The target is a fungal DUF866-domain-containing protein.

Target sequence: MVKLLLSIKAELENVTNLEPRDADFDFFFEVKCTSCHETHPKPVTLNRRESFDLSGGKGGTANFVWRCGNCKRESSAKFEDAYAVRAYSAENEQFGPLLQIECRGLEFISFDPRGIWKCQGMKGTVFSEVDLDEGEWTDYDEKAALPVGVSSFESQWTRA

Starting minibinder sequence: EEEPMSFEELLEEVEELYKEGRFEEAYEVVQEYFASFKKRIRRRGHVTREDRRERKLLILLLMLFRRARRRRRRRRRRRRQ

Folding the sequences together gives this model.
């Protein structure tokens, strides 16, 4: 089992605490089999509220299970229970940690931030419909009388 | 709810309201359009380059009319309102 950290970086305009809105957020990742190096043909979806049984199972379940179509090896990934998904605050435009995944037989290549996020403005406005389908979002904060936005979204996978 | 106003129609209405000094109404019209605009994008499931351009302009109009509303204070209501 390998433990991986997903980190993100984005430009935040007049907002902070960018994070997935809901506990059942669908994370889209590109993954690759480490046994035969076959890339999964499309982004896979992992969701913290969805679990699947492991075959031969000791430890029981994972949030993603894949039997490689080429080599037939079963691979799996599970969100790290002790590592809550984090909010991002980009004071210096640095990568910040988002989540950790424990996996077997998988290499994680990328993260597509599509889906609904939330963040908050300088005067406390909650933006709960932040759509990052193309890594960018803008809105207007009426309370602060300021434009708000998220742009230049990047992500990286590293060993935890 | 009934007829979707186009972006061009919005700009025409906003221009007329601006010429008449009806800044509060202009702000409200833009605000309502912007809320609907965001819902349409969400339902469609993607954002086009034209959407991004229109969104930027909508945000600028909101900022402009908010400022104009602040300067209109000369007409204070002590009546009804």
């Amino acid at each position: 089992m390998v433990k991986l950290l997903l980190s993100i970086k984005a430009e935040l305009e007049n907002v902070t605490n960018l994070e997935p809105r809901d506990a059942d957020f669908d994370f889209f990742f590109e993954v690759k089999c480490t046994s035969c190096h076959e890339t999964h043909p499309k982004p896979v979806t992992l969701n913290r509220r969805e679990s699947f049984d492991l075959s031969g199972g000791k430890g029981g379940t994972a949030n993603f299970v894949w039997r490689c179509g080429n080599c037939k090896r079963e691979s799996s990934a599970k969100f790290e229970d002790a590592y809550a998904v984090r909010a991002y605050s980009a004071e210096n435009e640095q990568f910040g940690p988002l989540l950790q995944i424990e996996c077997r037989g998988l290499e994680f290549i990328s993260f597509d931030p599509r889906g609904i996020w939330k963040c908050q403005g300088m005067k406390g406005t909650v933006f709960s419909e932040v759509d990052l389908d193309e890594g960018e979002w803008t809105d207007y904060d009426e309370k602060a009388a300021l434009p708000v936005g998220v742009s230049s979204f990047e992500s990286q996978w590293t060993r935890a | 709810e009934e007829e979707p106003m186009s972006f061009e129609e919005l700009l025409e209405e906003v221009e007329e309201l601006y010429k008449e000094g009806r800044f509060e109404e202009a702000y409200e019209v833009v605000q309502e359009y912007f809320a609907s605009f965001k819902k349409r994008i969400r339902r469609r499931g993607h954002v086009t380059r034209e959407d991004r351009r229109e969104r930027k302009l909508l945000i600028l109009l909101l900022m402009l009319f908010r400022r104009a509303r602040r300067r209109r204070r000369r007409r204070r209501r002590r009546r009804r309102q």

All structures and binding effects here are computed estimates that only experiments could confirm.

## Design 1: Q31->I and F34->L

The mutations Q31->I and F34->L, both in the binder's second helix, gave a better predicted binder than the starting design. Q31 had hydrogen-bonded to target E142, whereas I31 packed against both E142 and Y140, suggesting that a nonpolar side chain suited the spot beside that aromatic ring. Position 34 only grazed target D139 and Y140, before and after.

The binder also shifted, losing its R52 salt bridge to target E134 and its M63 contact with target Y140. Neither mutation could be credited alone, and both were carried forward in the incumbent, the best design so far.

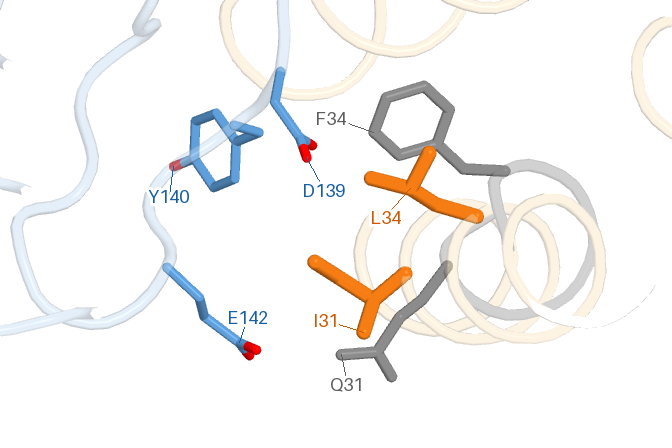
Q31->I and F34->L near target D139, Y140 and E142, with old side chains in gray, new ones in orange and target residues in blue. Dashes in these pictures mark polar contacts in a single prediction; the description keeps to bonds found in a majority of the models.

## Design 2: V47->P

V47->P, in the loop between the binder's second and third helices, left predicted binding about the same. Valine had rested against target D131, while proline found no lasting contact. The pose moved, bringing binder Y27 against target P147 and binder M63 against target T138, which may have offset the loss. The incumbent kept V47.

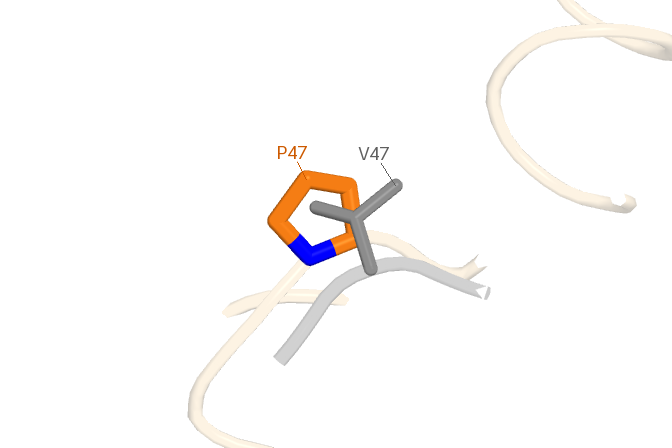
V47->P, with the old binder overlaid on the new pose and no target residue near enough to draw.

## Design 3: V47->S, R52->K and L62->Y

With V47->S in the loop and R52->K and L62->Y in the third helix, the design was predicted to bind far worse. In the incumbent, V47 touched target D131, R52 formed a salt bridge with that aspartate, and L62 lay against target Y140. The variant could not be placed reliably on the target. A bulkier tyrosine may have crowded Y140, or lysine may have lacked arginine's reach, but the effects could not be separated.

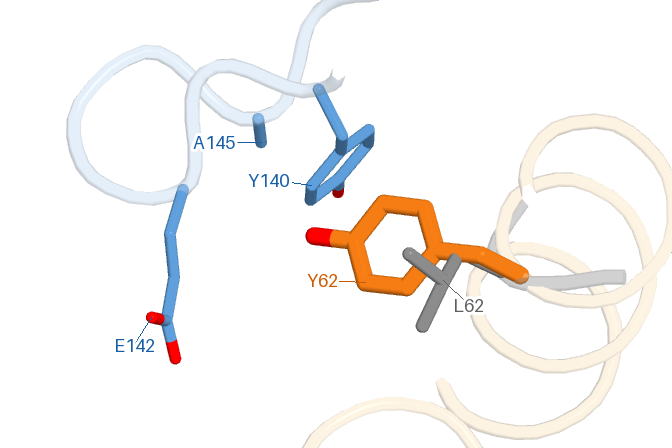
L62->Y overlaid on the incumbent's pose, beside target Y140, E142 and A145.

## Design 4: R52->H and M63->Y

Pairing R52->H with M63->Y in the third helix was expected to reduce affinity sharply. Binder R52 had bridged to target D131 and leaned on E134, while binder M63 had packed against target P147. No dependable pose emerged for the variant. Histidine is shorter than arginine and mostly uncharged, so it plausibly served this acidic patch poorly, and a rigid tyrosine may not have fitted where methionine could bend.

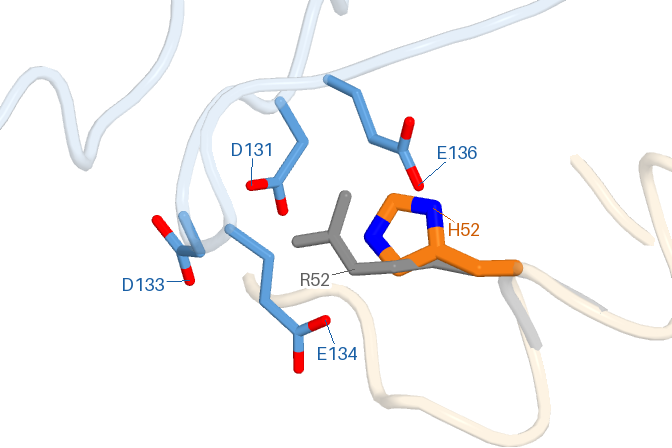
R52->H overlaid on the incumbent's pose, among target D131, D133, E134 and E136.

## Design 5: I31->Y and I59->N

I31->Y in the second helix and I59->N in the third produced a much poorer predicted binder. Both isoleucines had touched target Y140, with I31 also reaching target E142 and I59 covering target T138 and D139. The variant's placement was uncertain. Enlarging one side chain while making the other polar may have disrupted the nonpolar packing around Y140.

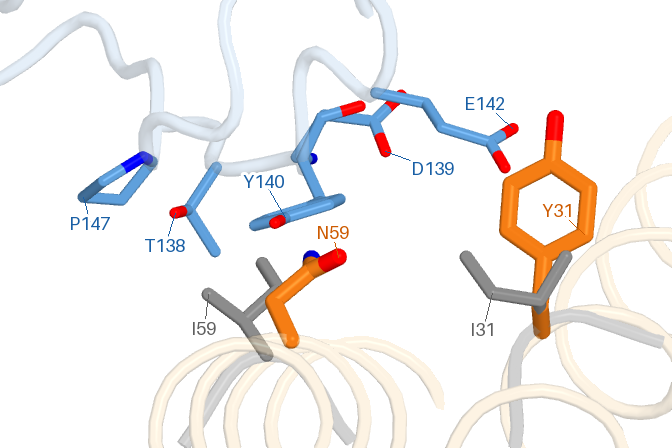
I59->N and I31->Y on the incumbent's pose, with target T138, D139, Y140, E142 and P147.

## Design 6: L34->H, V47->A and R66->N

For L34->H in the second helix, V47->A in the loop and R66->N in the third helix, the predicted effect was negative. On the target, L34 had brushed D139 and Y140, V47 had met D131, and R66 had lain against A145. The shorter alanine and asparagine might have fallen short of their partners, although without a trustworthy pose the cause stayed open.

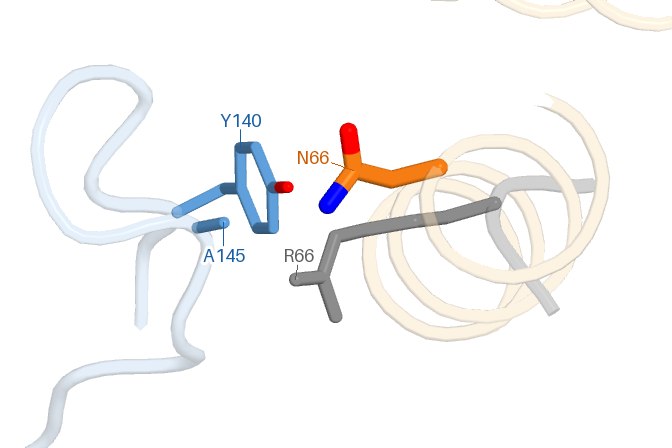
R66->N beside target Y140 and A145.

## Design 7: Y27->W and L62->W

The design carrying Y27->W in the second helix and L62->W in the third was predicted to bind far more weakly. Both original residues had engaged target Y140, Y27 through a hydrogen bond and L62 through packing. The variant had no convincing bound arrangement. Tryptophan lacks tyrosine's hydroxyl and is much larger than leucine, so a lost hydrogen bond and crowding were both plausible causes.

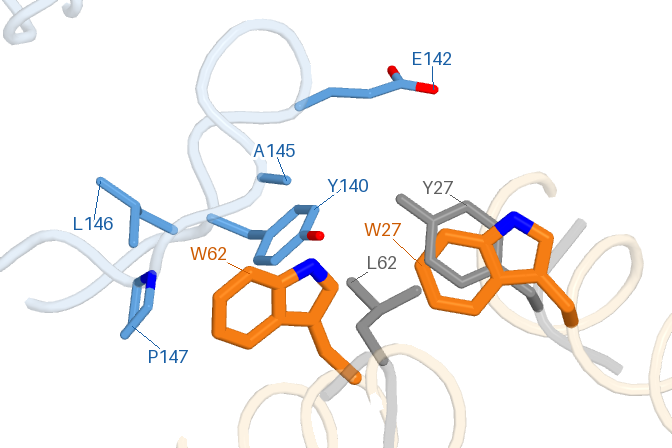
L62->W and Y27->W on the incumbent's pose, near target Y140, E142, A145, L146 and P147.

## Design 8: I31->M

The predicted effect of I31->M, in the second helix, was roughly neutral. Methionine packed against target Y140 and E142 just as isoleucine had, suggesting that either medium-sized nonpolar side chain could serve. Binder R55 gained a salt bridge to target D131 without any clear benefit, and design 1 remained the incumbent.

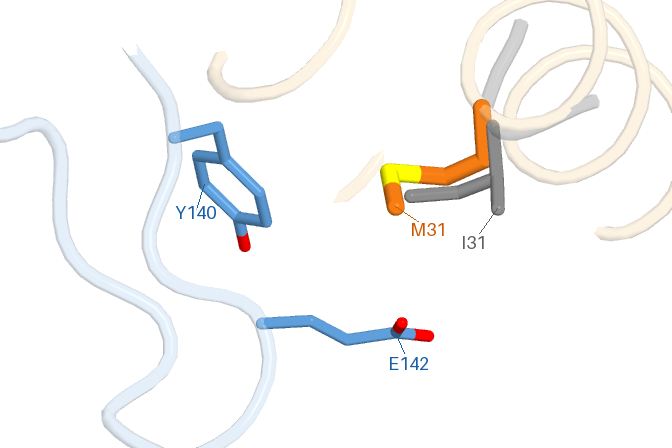
I31->M next to target Y140 and E142.

## Design 9: I59->V

After I59->V in the third helix, the design was predicted to bind more tightly. Isoleucine had contacted target T138, D139 and Y140. Valine kept D139 and Y140 but exchanged T138 for P147, and elsewhere binder R42 gained packing against target E129. Removing a carbon while staying branched and nonpolar may have let the helix settle more snugly. This design became the incumbent.

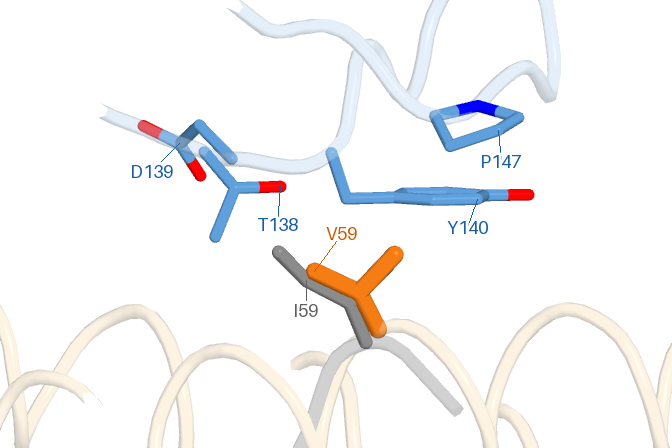
I59->V with target T138, D139, Y140 and P147.

## Design 10: K56->S

K56->S, in the third helix, made a far poorer predicted binder. Lysine had formed a salt bridge with target E136 and lain against T138, and the serine variant could not be positioned with confidence. Short and uncharged, serine probably could replace neither interaction, so this lone mutation pointed to a need for length, positive charge or both.

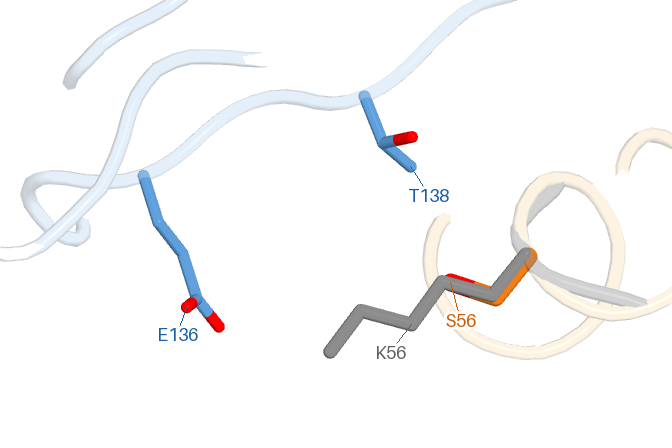
K56->S overlaid on the incumbent's pose, near target E136 and T138.

## Design 11: K56->R

K56->R, at the same position, was expected to enhance affinity. Arginine preserved the salt bridge to target E136 and the packing against T138, while binder R52 gained a hydrogen bond to the backbone of target E136. Arginine's broad, charged tip offers more hydrogen-bonding geometries than lysine's amine, which may have suited this acidic loop. R56 joined the incumbent.

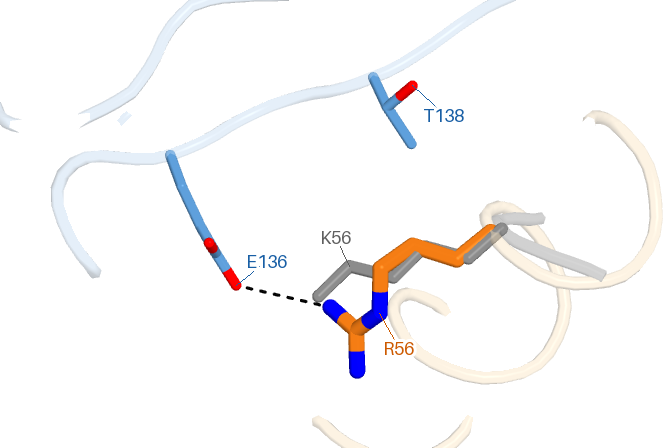
K56->R beside target E136 and T138.

## Design 12: A35->R, M63->V and R66->H

Combining A35->R in the second helix with M63->V and R66->H in the third gave a design predicted to bind better. A35 had made no persistent contact, but R35 reached target E142 to form a salt bridge. V63 and H66 retained their predecessors' packing against target P147 and A145, respectively. The new charge pair was an appealing explanation, though it was never tested alone. All three mutations passed into the incumbent.

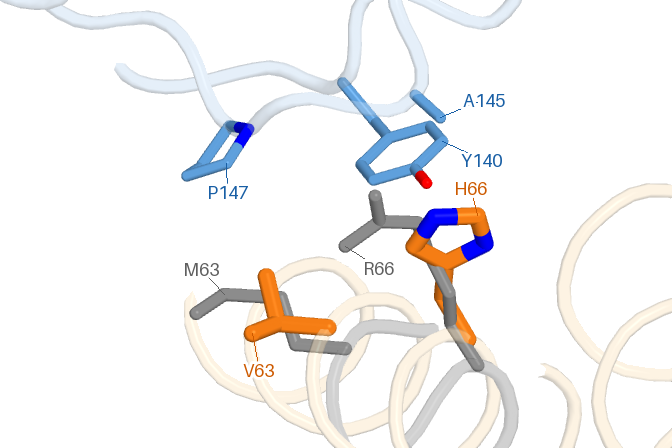
M63->V and R66->H with target Y140, A145 and P147.

## Design 13: G21->E and F23->Y

G21->E in a binder loop and F23->Y in the second helix were expected to leave affinity essentially unchanged. Neither position engaged the target consistently before or after mutation, which probably explained why the added charge and hydroxyl mattered little. The incumbent stood.

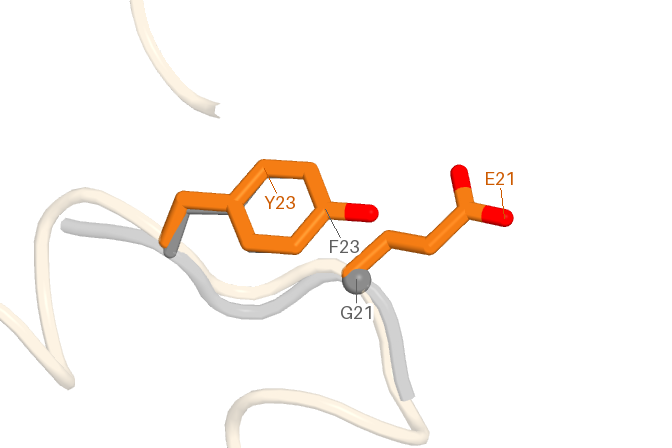
G21->E and F23->Y, with no target residue close enough to show.

## Design 14: P4->G and E13->L

With P4->G near the binder's N-terminus and E13->L in its first helix, the design was predicted to bind about as well as the incumbent. The chemical changes were substantial, but neither the old nor the new residues held a stable contact with the target. Neither mutation was kept.

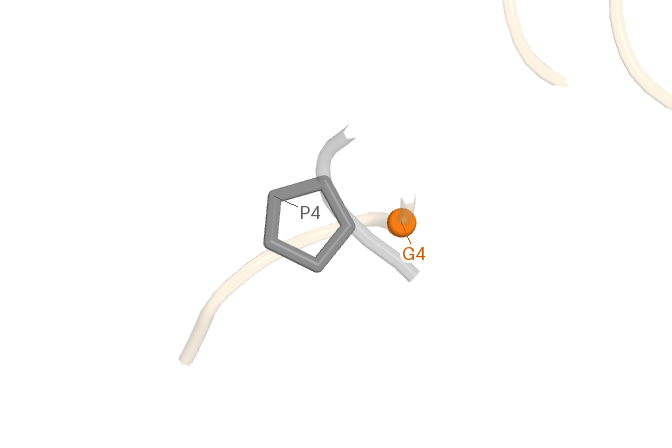
P4->G, with no target residue within drawing range.

## Design 15: F37->H, V47->P and R80->H

For F37->H in the second helix, V47->P in the loop and R80->H at the end of the third helix, the predicted effect was strongly negative. Position 47 lost its contact with target D131, and the pose shifted. Binder R49 lost its salt bridge to target E134, while binder R55 lost its bridge to target D131 and its hydrogen bond to the T138 backbone.

Positions 37 and 80 had no sustained target contact in either design, and V47->P alone had been about neutral in an earlier incumbent, so the contacts did not identify a culprit. One possibility was that F37->H disturbed the binder's own packing.

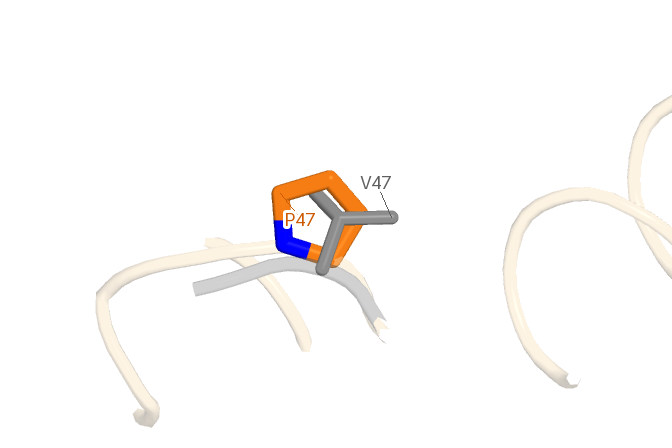
V47->P, with the old binder superimposed on the new pose and no target residue near enough to appear.

## The final design

Design 12 was the best overall and a far better predicted binder than the start. It carried Q31->I, F34->L, A35->R, K56->R, I59->V, M63->V and R66->H, and its interface was modelled with confidence.

Final sequence: EEEPMSFEELLEEVEELYKEGRFEEAYEVVIEYLRSFKKRIRRRGHVTREDRRERRLLVLLLVLFHRARRRRRRRRRRRRQ

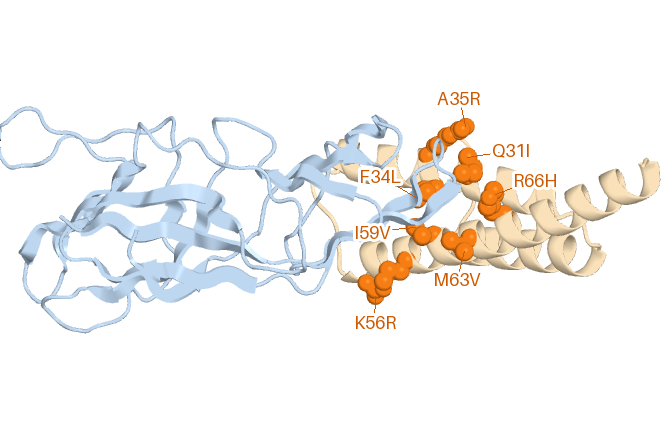
The final complex, with the target in pale blue, the binder in pale orange and side chains that differ from the start as orange spheres.

## What this target wants from a binder

The predictions favored compact, mostly nonpolar packing around target Y140 and P147. On the binder, that meant isoleucine or methionine at 31, valine over isoleucine at 59, leucine at 62 and a modest side chain such as valine at 63. Binder Y27 added a hydrogen bond to target Y140, and binder H66 covered target A145.

Around that patch, the predictions favored long, positive side chains facing the target's acidic residues. Binder R35, K38, R42 and R49 paired with target E142, D139, E129 and E134, respectively. Binder R52 and R55 shared target D131, with R52 also reaching D133. The clearest evidence came from binder position 56, opposite target E136, where arginine outperformed lysine and serine fell far behind.

The predictions argued against shortening or neutralizing that side chain. More tentatively, since these mutations came in combinations, they disfavored bulkier aromatics at binder positions 27, 31, 62 and 63, a polar residue at 59, and replacing R52. Mutations confined to positions outside the interface brought no clear predicted gain.